Designing a minibinder against a DUF2849 domain-containing protein

The binder covers a surface made mostly of loops on its target, a DUF2849 domain-containing protein from Hyphomicrobiales. Leucine and valine side chains lie there among polar and charged residues. The starting design is a helical minibinder of 76 residues that meets this surface mainly with helices 2, 3 and 4.

Target sequence: MSGKRQDLQVVTANRLKDGAVVWLGAGGQWFDNINAAKVFAPEKVAEGLADAADAVSRQEIVGPDAIAVTQAGGEIVPVRLRERIRAQGPSIRPKVGRPITLFEDAA

Starting binder sequence: PSKKERILIIYRRMWELADMLEKGEDVEEVIEEIKELSEELEKLGRPAGFIYQKAYEGKPKLIKQFLNYNEREVKQ

Predicted starting complex, target first:
């Protein structure tokens, strides 16, 4: 195609108190399951990033980022493998000695 | 030192290590020491996976933010 993208996006971050992966949902709340995330059109994701900046200022989260997703079968699925691994379980954390980047290596 | 005191000592050292990462100093040795301290934190009941992940990703400013917050929480 022409290289134009229509990626839907969600906003993710890490909770400051324990580093858990969290997802921005409706009403500015943060959830530990990607399927609770608010899905943004690309031109609207700045609204989510503003909500995330407020959460940073309240010391709730660290490192907010918008990531590309698709919606399939009622589920929100990250486009990139690294982010799918990130999304796989809100209560699962990488063990020390096994960084998330090893899963993205595509090696 | 008490468990609390040891945790705070580790947090301070890891902050210094994150600062060294930010400056590009001794990166391999710094990441190795962060790993060792992270294992000790986990044994002391403090989640440390975020710290090690962000060290490996080369994102020391996020490590510093996490440490600053959690140091205050432990002192309380």
């Amino acid at each position: 195609m022409s290289g134009k993208r229509q990626d839907l996006q969600v906003v993710t971050a890490n909770r400051l108190k324990d580093g858990a992966v969290v997802w921005l949902g409706a009403g500015g709340q943060w959830f530990d399951n990607i399927n609770a995330a608010k899905v943004f059109a690309p031109e609207k994701v700045a609204e989510g990033l503003a909500d995330a900046a407020d959460a940073v200022s309240r010391q709730e989260i660290v490192g907010p980022d918008a990531i590309a997703v698709t919606q399939a079968g009622g589920e929100i699925v990250p486009v990139r493998l690294r982010e799918r691994i990130r999304a796989q379980g809100p209560s699962i954390r990488p063990k020390v000695g096994r960084p998330i980047t090893l899963f993205e290596d595509a090696a | 030192p008490s468990k609390k005191e040891r945790i705070l000592i580790i947090y301070r050292r890891m902050w210094e290590l994150a600062d060294m990462l930010e400056k590009g100093e001794d990166v391999e040795e710094v990441i190795e020491e962060i790993k060792e301290l992270s294992e000790e934190l986990e044994k002391l009941g403090r989640p440390a996976g975020f710290i090690y992940q962000k060290a490996y990703e080369g994102k020391p400013k996020l490590i510093k933010q996490f440490l600053n917050y959690n140091e205050r929480e432990v002192k309380q």

All structures and outcomes here are computed predictions, and none has been tested by experiment. Each design is made from the best design so far and compared with it, and its substitutions carry forward only where stated.

Design 1. W15→K replaces a tryptophan on binder helix 1 that has no steady contact with the target. The modelled interaction gets stronger, and K15 carries forward. The lysine makes no steady contact either, so the interface contacts do not explain the gain.

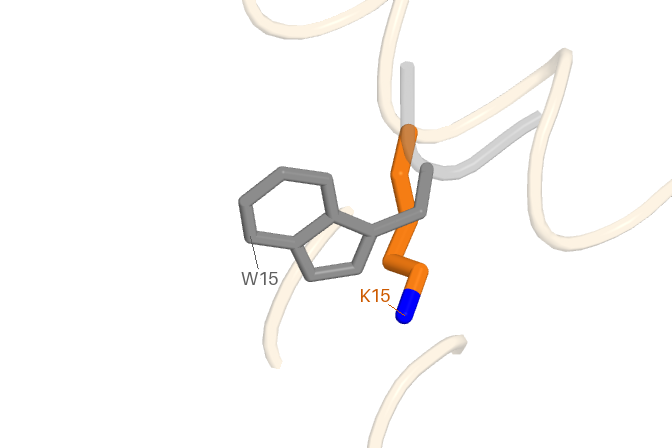
W15→K, with no target residue near enough to draw; close-ups show the old side chain in gray, the new one in orange and target residues in blue. These views use one predicted model apiece and draw its polar contacts as dashes; the text follows the consensus of the predictions, so the two can differ.

Design 2. F66→I alters helix 4, where the phenylalanine rests against target L16 and D18. The substitution is predicted to destabilize the complex greatly. The binder can no longer be placed with confidence, which suggests that in this sequence the smaller, branched side chain cannot stand in for the ring.

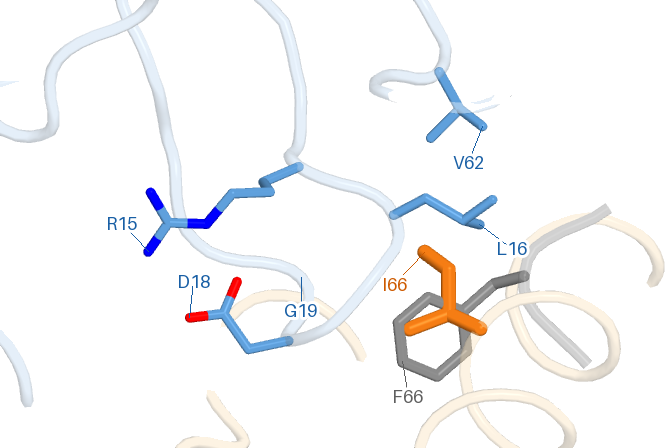
F66→I beside target R15, L16, D18, G19 and V62.

Design 3. N70→H changes a helix 4 asparagine that hydrogen-bonds to the backbone of target L16. The design is superior by the score and becomes the best design so far. Histidine keeps that bond, also bonds to the backbone of target K17 and lies against that residue, while binder F66 loses touch with target D18. The ring probably suits this loop because it offers both polar atoms and a flat packing surface.

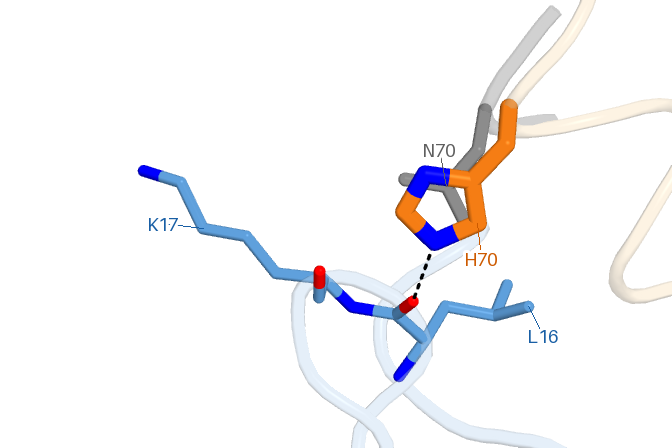
N70→H with target L16 and K17.

Design 4. Y69→D replaces a helix 4 tyrosine that leans on target L16 and Q59. The modelled interaction gets much weaker, and no reliable binding arrangement emerges. A short, charged aspartate is presumably unable to cover the leucine as the aromatic ring does.

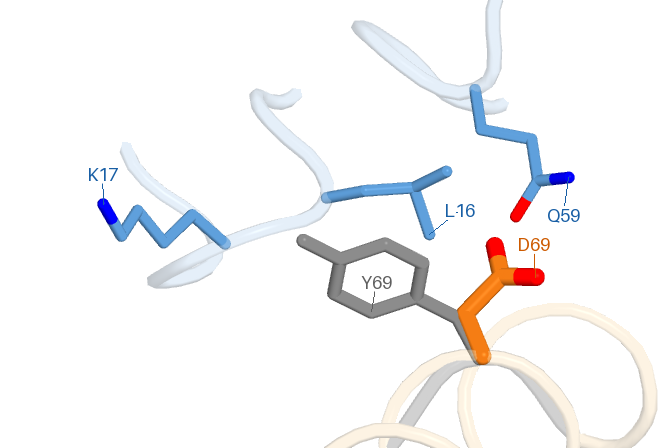
Y69→D, laid onto the earlier design's pose, near target L16, K17 and Q59.

Design 5. S38→A/F66→I alters a helix 2 serine that touches target V96 and the phenylalanine that now lies against target L16 and G19. The pair is inferior by the score. A38 only grazes target V96, and I66 contacts target L16 and V62. Binder F50 gains contact with target L16, G19 and P94, but binder Q65 leaves target V62 and H70 loses its bond to the target K17 backbone. These losses may outweigh the gains, though neither substitution can be singled out.

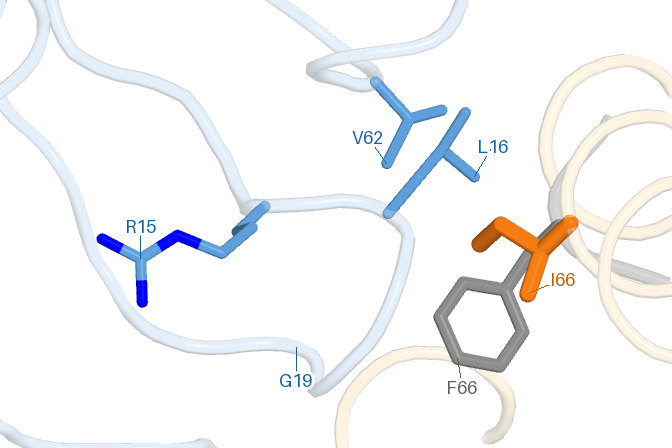
F66→I among target R15, L16, G19 and V62.

Design 6. L62→D puts an acid on helix 4 in place of a leucine that covers target V62 and G63. The change is predicted to destabilize the complex. Binder D62 still reaches target V62 but no longer G63, and the reduced nonpolar coverage is a plausible cost in this sequence.

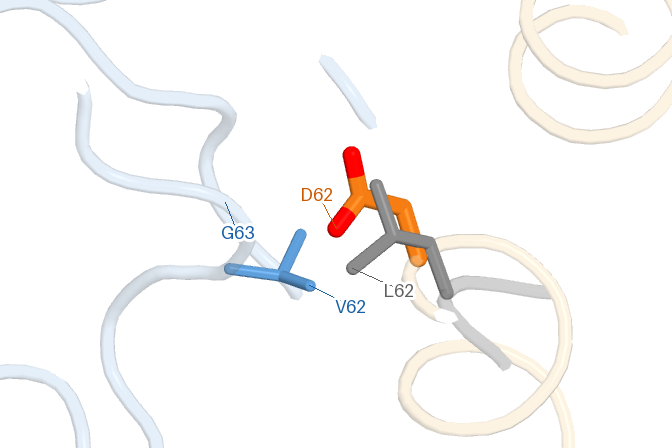
Binder L62→D opposite target V62 and G63.

Design 7. Q53→I changes a helix 3 glutamine that only brushes target P99, I100 and T101. The score is essentially unchanged, and Q53 stays. Isoleucine settles against target P94 and I100, so extra nonpolar contact here appears to bring little net benefit.

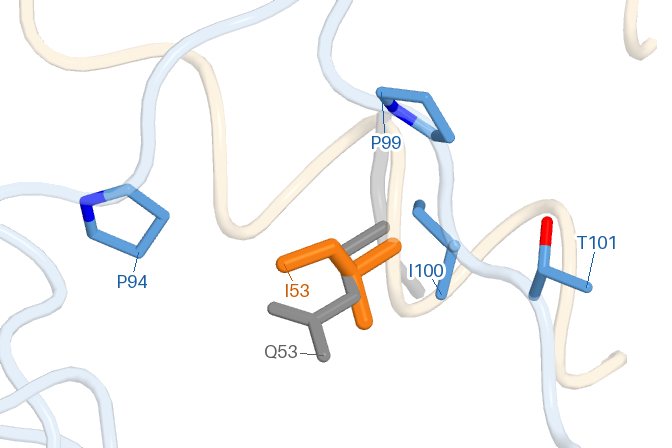
Q53→I near target P94, P99, I100 and T101.

Design 8. S38→M/K54→V replaces the serine beside target V96 and a helix 3 lysine that lies close to the like charge of target R86. The result is far inferior by the score. The binder adopts a different pose, in which M38 has no lasting contact and V54 just reaches target N14. Any relief of charge repulsion seems to be outweighed, and either substitution could be responsible.

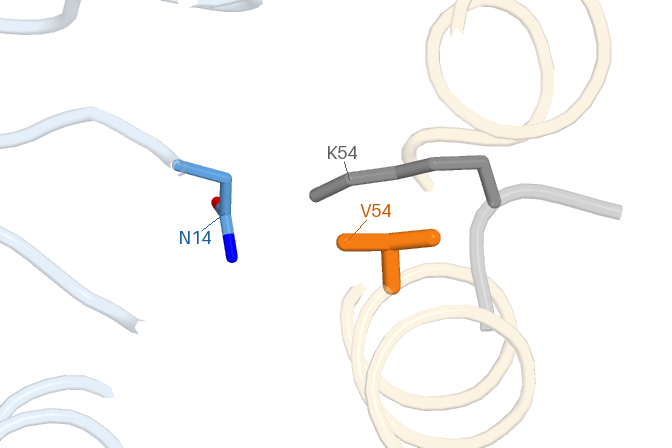
K54→V with target N14.

Design 9. E57→N shortens and neutralizes a helix 3 glutamate that is in marginal contact with target T101. The modelled interaction gets weaker. Asparagine has no steady partner on the target, but so small a change in contact does not readily explain the loss.

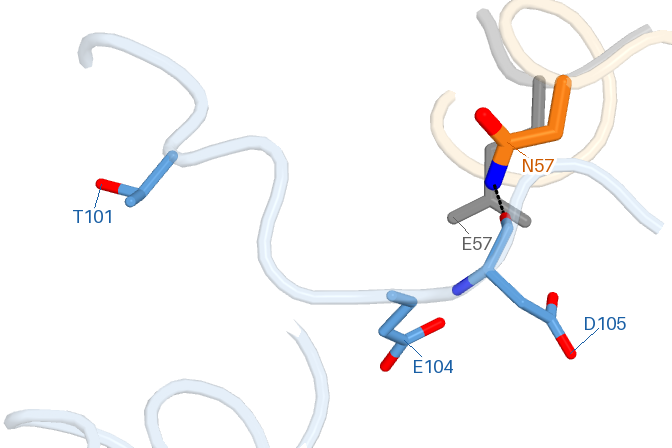
E57→N near target T101, E104 and D105.

Design 10. E57→Q/L62→F changes the same glutamate near target T101, together with the leucine over target V62 and G63. A large destabilization of the complex is predicted. Q57 makes no steady contact, while binder F62 keeps the leucine's partners. The lost charge, the bulkier ring or both may be at fault, and the contacts do not settle which.

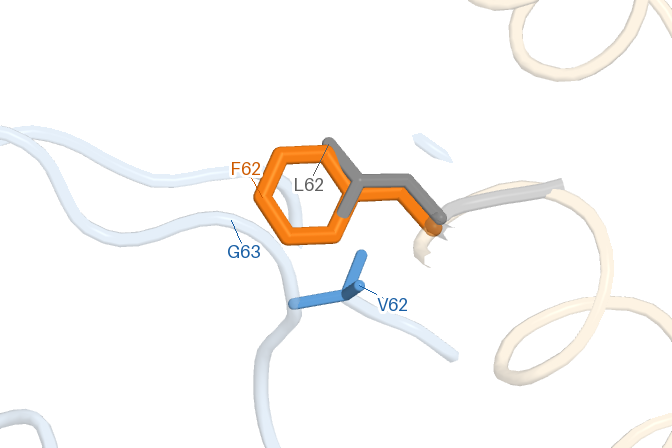
Binder L62→F against target V62 and G63.

Design 11. E39→D/F50→L shortens a helix 2 glutamate resting on target V96 and removes a helix 3 ring that contacts target N14 and V62. The modelled interaction weakens sharply. The binder shifts, D39 loses target V96, L50 meets target N14 and G19, and binder R72 gives up its hydrogen bond to target Q59. Smaller side chains may seat the binder less well, although their separate effects are unknown.

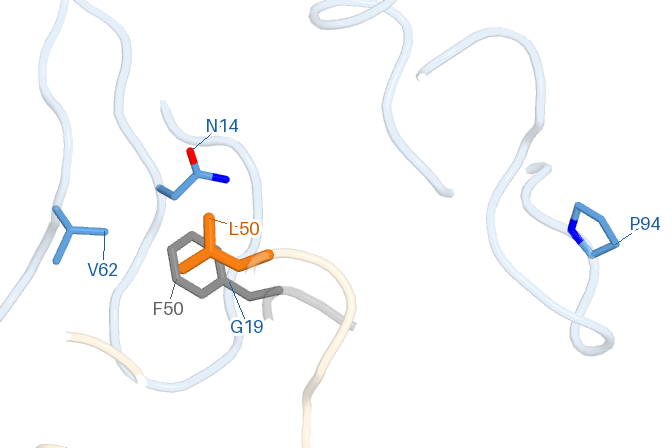
F50→L with target N14, G19, V62 and P94.

Design 12. L62→D/F66→I combines substitutions on helix 4, where the leucine touches target V62 and G63 and the phenylalanine touches target L16 and G19. Together they are predicted to stabilize the complex, and both carry forward. In a shifted pose, binder D62 contacts target V62, and I66 contacts target L16 and V62. Binder F50 gains target G19, while new hydrogen bonds join binder K54 to target N14 and binder Q65 to the target I61 backbone. Both substitutions are unfavorable in the earlier designs that contain them, so the benefit probably comes from a repositioning that the pair allows.

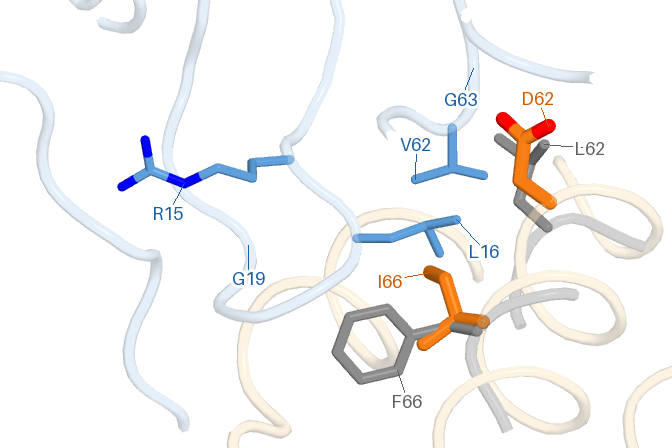
Binder L62→D/F66→I beside target R15, L16, G19, V62 and G63.

Design 13. F50→H alters the helix 3 ring, which now sits against target N14, L16, G19 and V62. By the score, this design is inferior. Histidine keeps all of these except V62 and hydrogen-bonds to the target L16 backbone, and binder Q53 gains a bond to target N14. The added polar contacts apparently do not repay the lost hydrophobic packing.

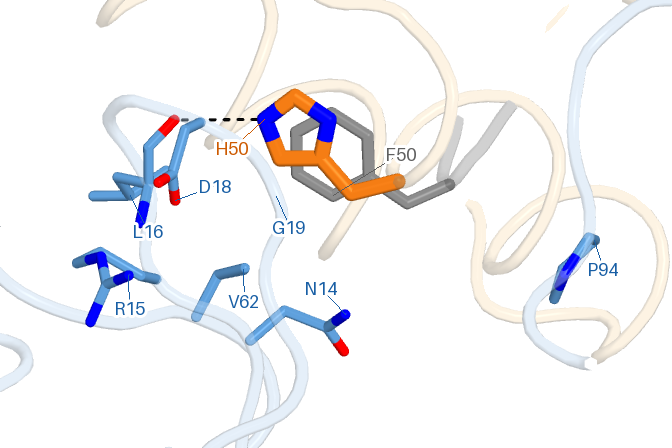
F50→H amid target residues including N14, L16, G19 and V62.

Design 14. F50→W enlarges the same ring, whose partners are target N14, L16, G19 and V62. The modelled interaction becomes far weaker. The binder shifts, and tryptophan touches target N14, L16, D18 and G19 but not V62. It is probably too large to sit as phenylalanine does.

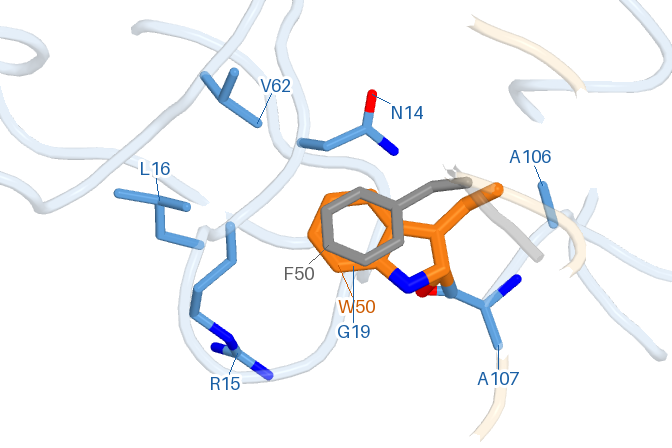
F50→W with target residues including N14, L16, G19 and V62.

Design 15. E42→Q neutralizes a helix 2 glutamate that lies against target V96 and hydrogen-bonds to its backbone. Predicted stability is about the same, and E42 is retained. The pose shifts and glutamine has no steady contact, which suggests that the glutamate's bond contributes little or is compensated.

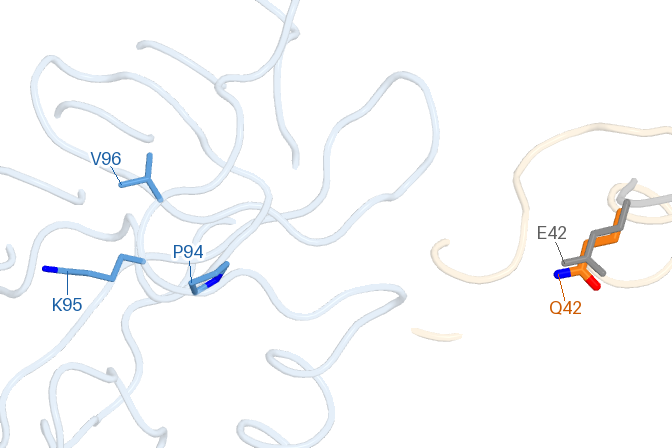
E42→Q near target P94, K95 and V96.

Design 16. I66→N exchanges the helix 4 isoleucine on target L16 and V62 for a polar residue of similar size. This is predicted to destabilize the complex severely. No dependable placement of the binder remains, consistent with a need for nonpolar surface against these aliphatic side chains.

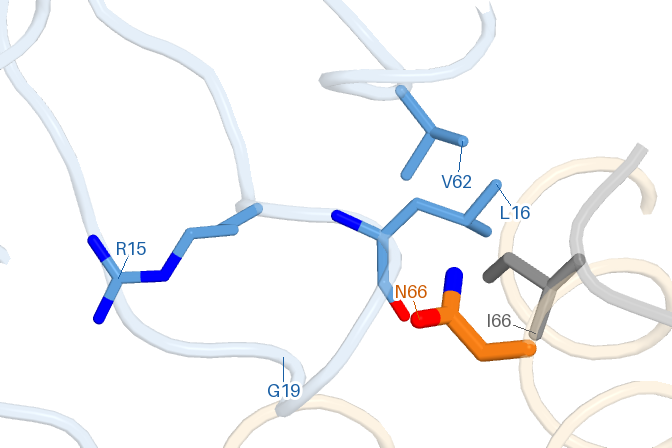
I66→N beside target R15, L16, G19 and V62.

Design 17. Q53→W replaces the helix 3 glutamine, which now touches target P94. The design scores about level with the best design so far and is not adopted. Tryptophan bonds to the target K95 backbone and lies against target P99 and L102, but binder K54 loses its bond to target N14. The gains and the loss may roughly cancel.

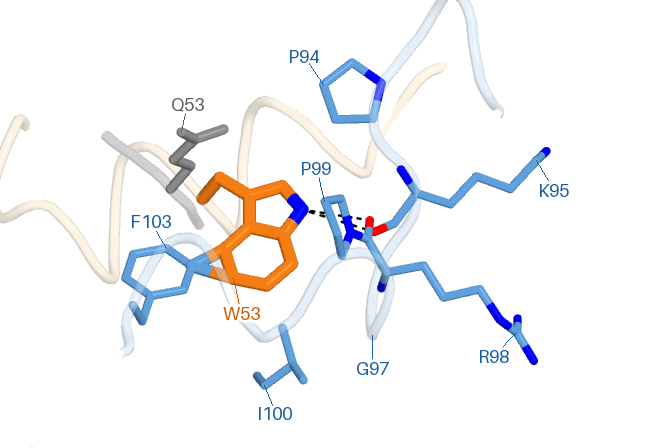
Q53→W among target residues including P94, K95, P99 and I100.

Design 18. F50→L/Y69→Q removes the ring on target N14, L16, G19 and V62, along with the ring on target L16, K17 and Q59. The design is markedly inferior by the score, and its binding position is uncertain. Loss of aromatic cover around target L16 is a likely cause, though the share of each substitution is unresolved.

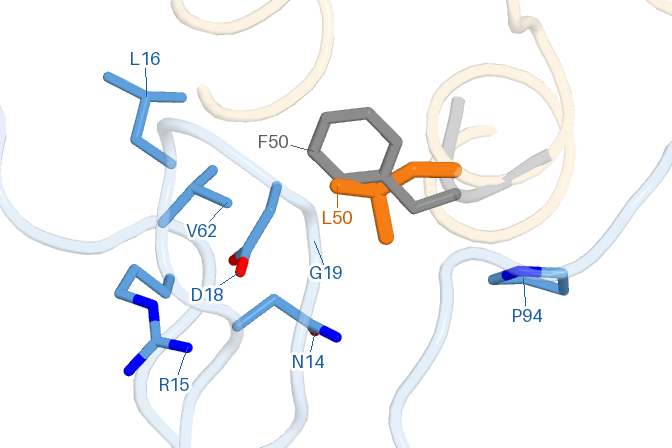
F50→L near target residues including N14, L16, G19 and V62.

Design 19. A48→F/F50→M changes a binder loop alanine that skims target V96, and the phenylalanine on target N14, L16, G19 and V62. The modelled interaction gets much weaker. In a shifted pose, F48 finds no steady partner, M50 keeps only target N14 and G19, and binder P47 loses target D18. The missing contacts with target L16 and V62 may matter, but the bulky loop substitution could also contribute.

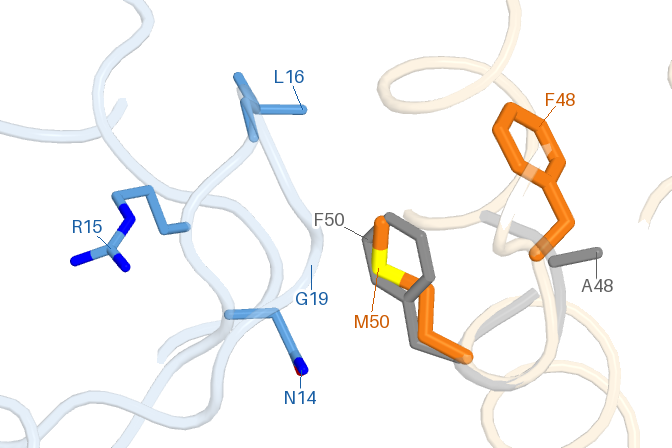
A48→F/F50→M, with the old binder laid onto the new pose, near target N14, R15, L16 and G19.

The best design overall is design 12, which carries W15→K/L62→D/F66→I/N70→H. It is far superior to the starting design by the score, and its interface is predicted with confidence.

Final binder sequence: PSKKERILIIYRRMKELADMLEKGEDVEEVIEEIKELSEELEKLGRPAGFIYQKAYEGKPKDIKQILNYHEREVKQ

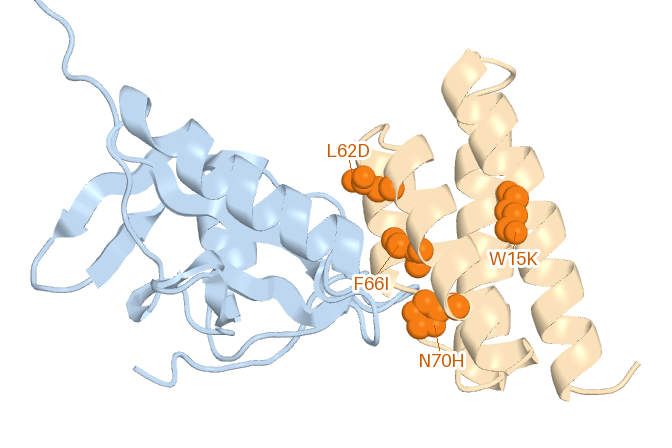
The whole final complex, with the target in pale blue, the binder in pale orange and the side chains that differ from the start as orange spheres.

The predictions favor a binder that covers target L16 and V62 with well-fitted nonpolar surface and forms hydrogen bonds around them. At binder position 50 they favor phenylalanine, as every design with a replacement loses either its contact with target V62 or a reliable pose. Tyrosine is favored at 69. Position 66 calls for a hydrophobic residue, with isoleucine bringing a gain only alongside binder D62. Histidine at 70 engages the backbone of the target L16 loop, and binder K54, Q65 and R72 bond to target N14, the I61 backbone and Q59, respectively, although these last bonds are not tested in isolation. Binder K15 and E57 are also favored, for reasons the contacts leave unclear.

The predictions argue against a more polar or larger ring at binder position 50, a polar residue at 66 and loss of the ring at 69. The substitutions tried at 42 and 53, which face the target's C-terminal region, make little difference. Added hydrogen bonds are not predicted to help when they come at the expense of packing around target L16 and V62.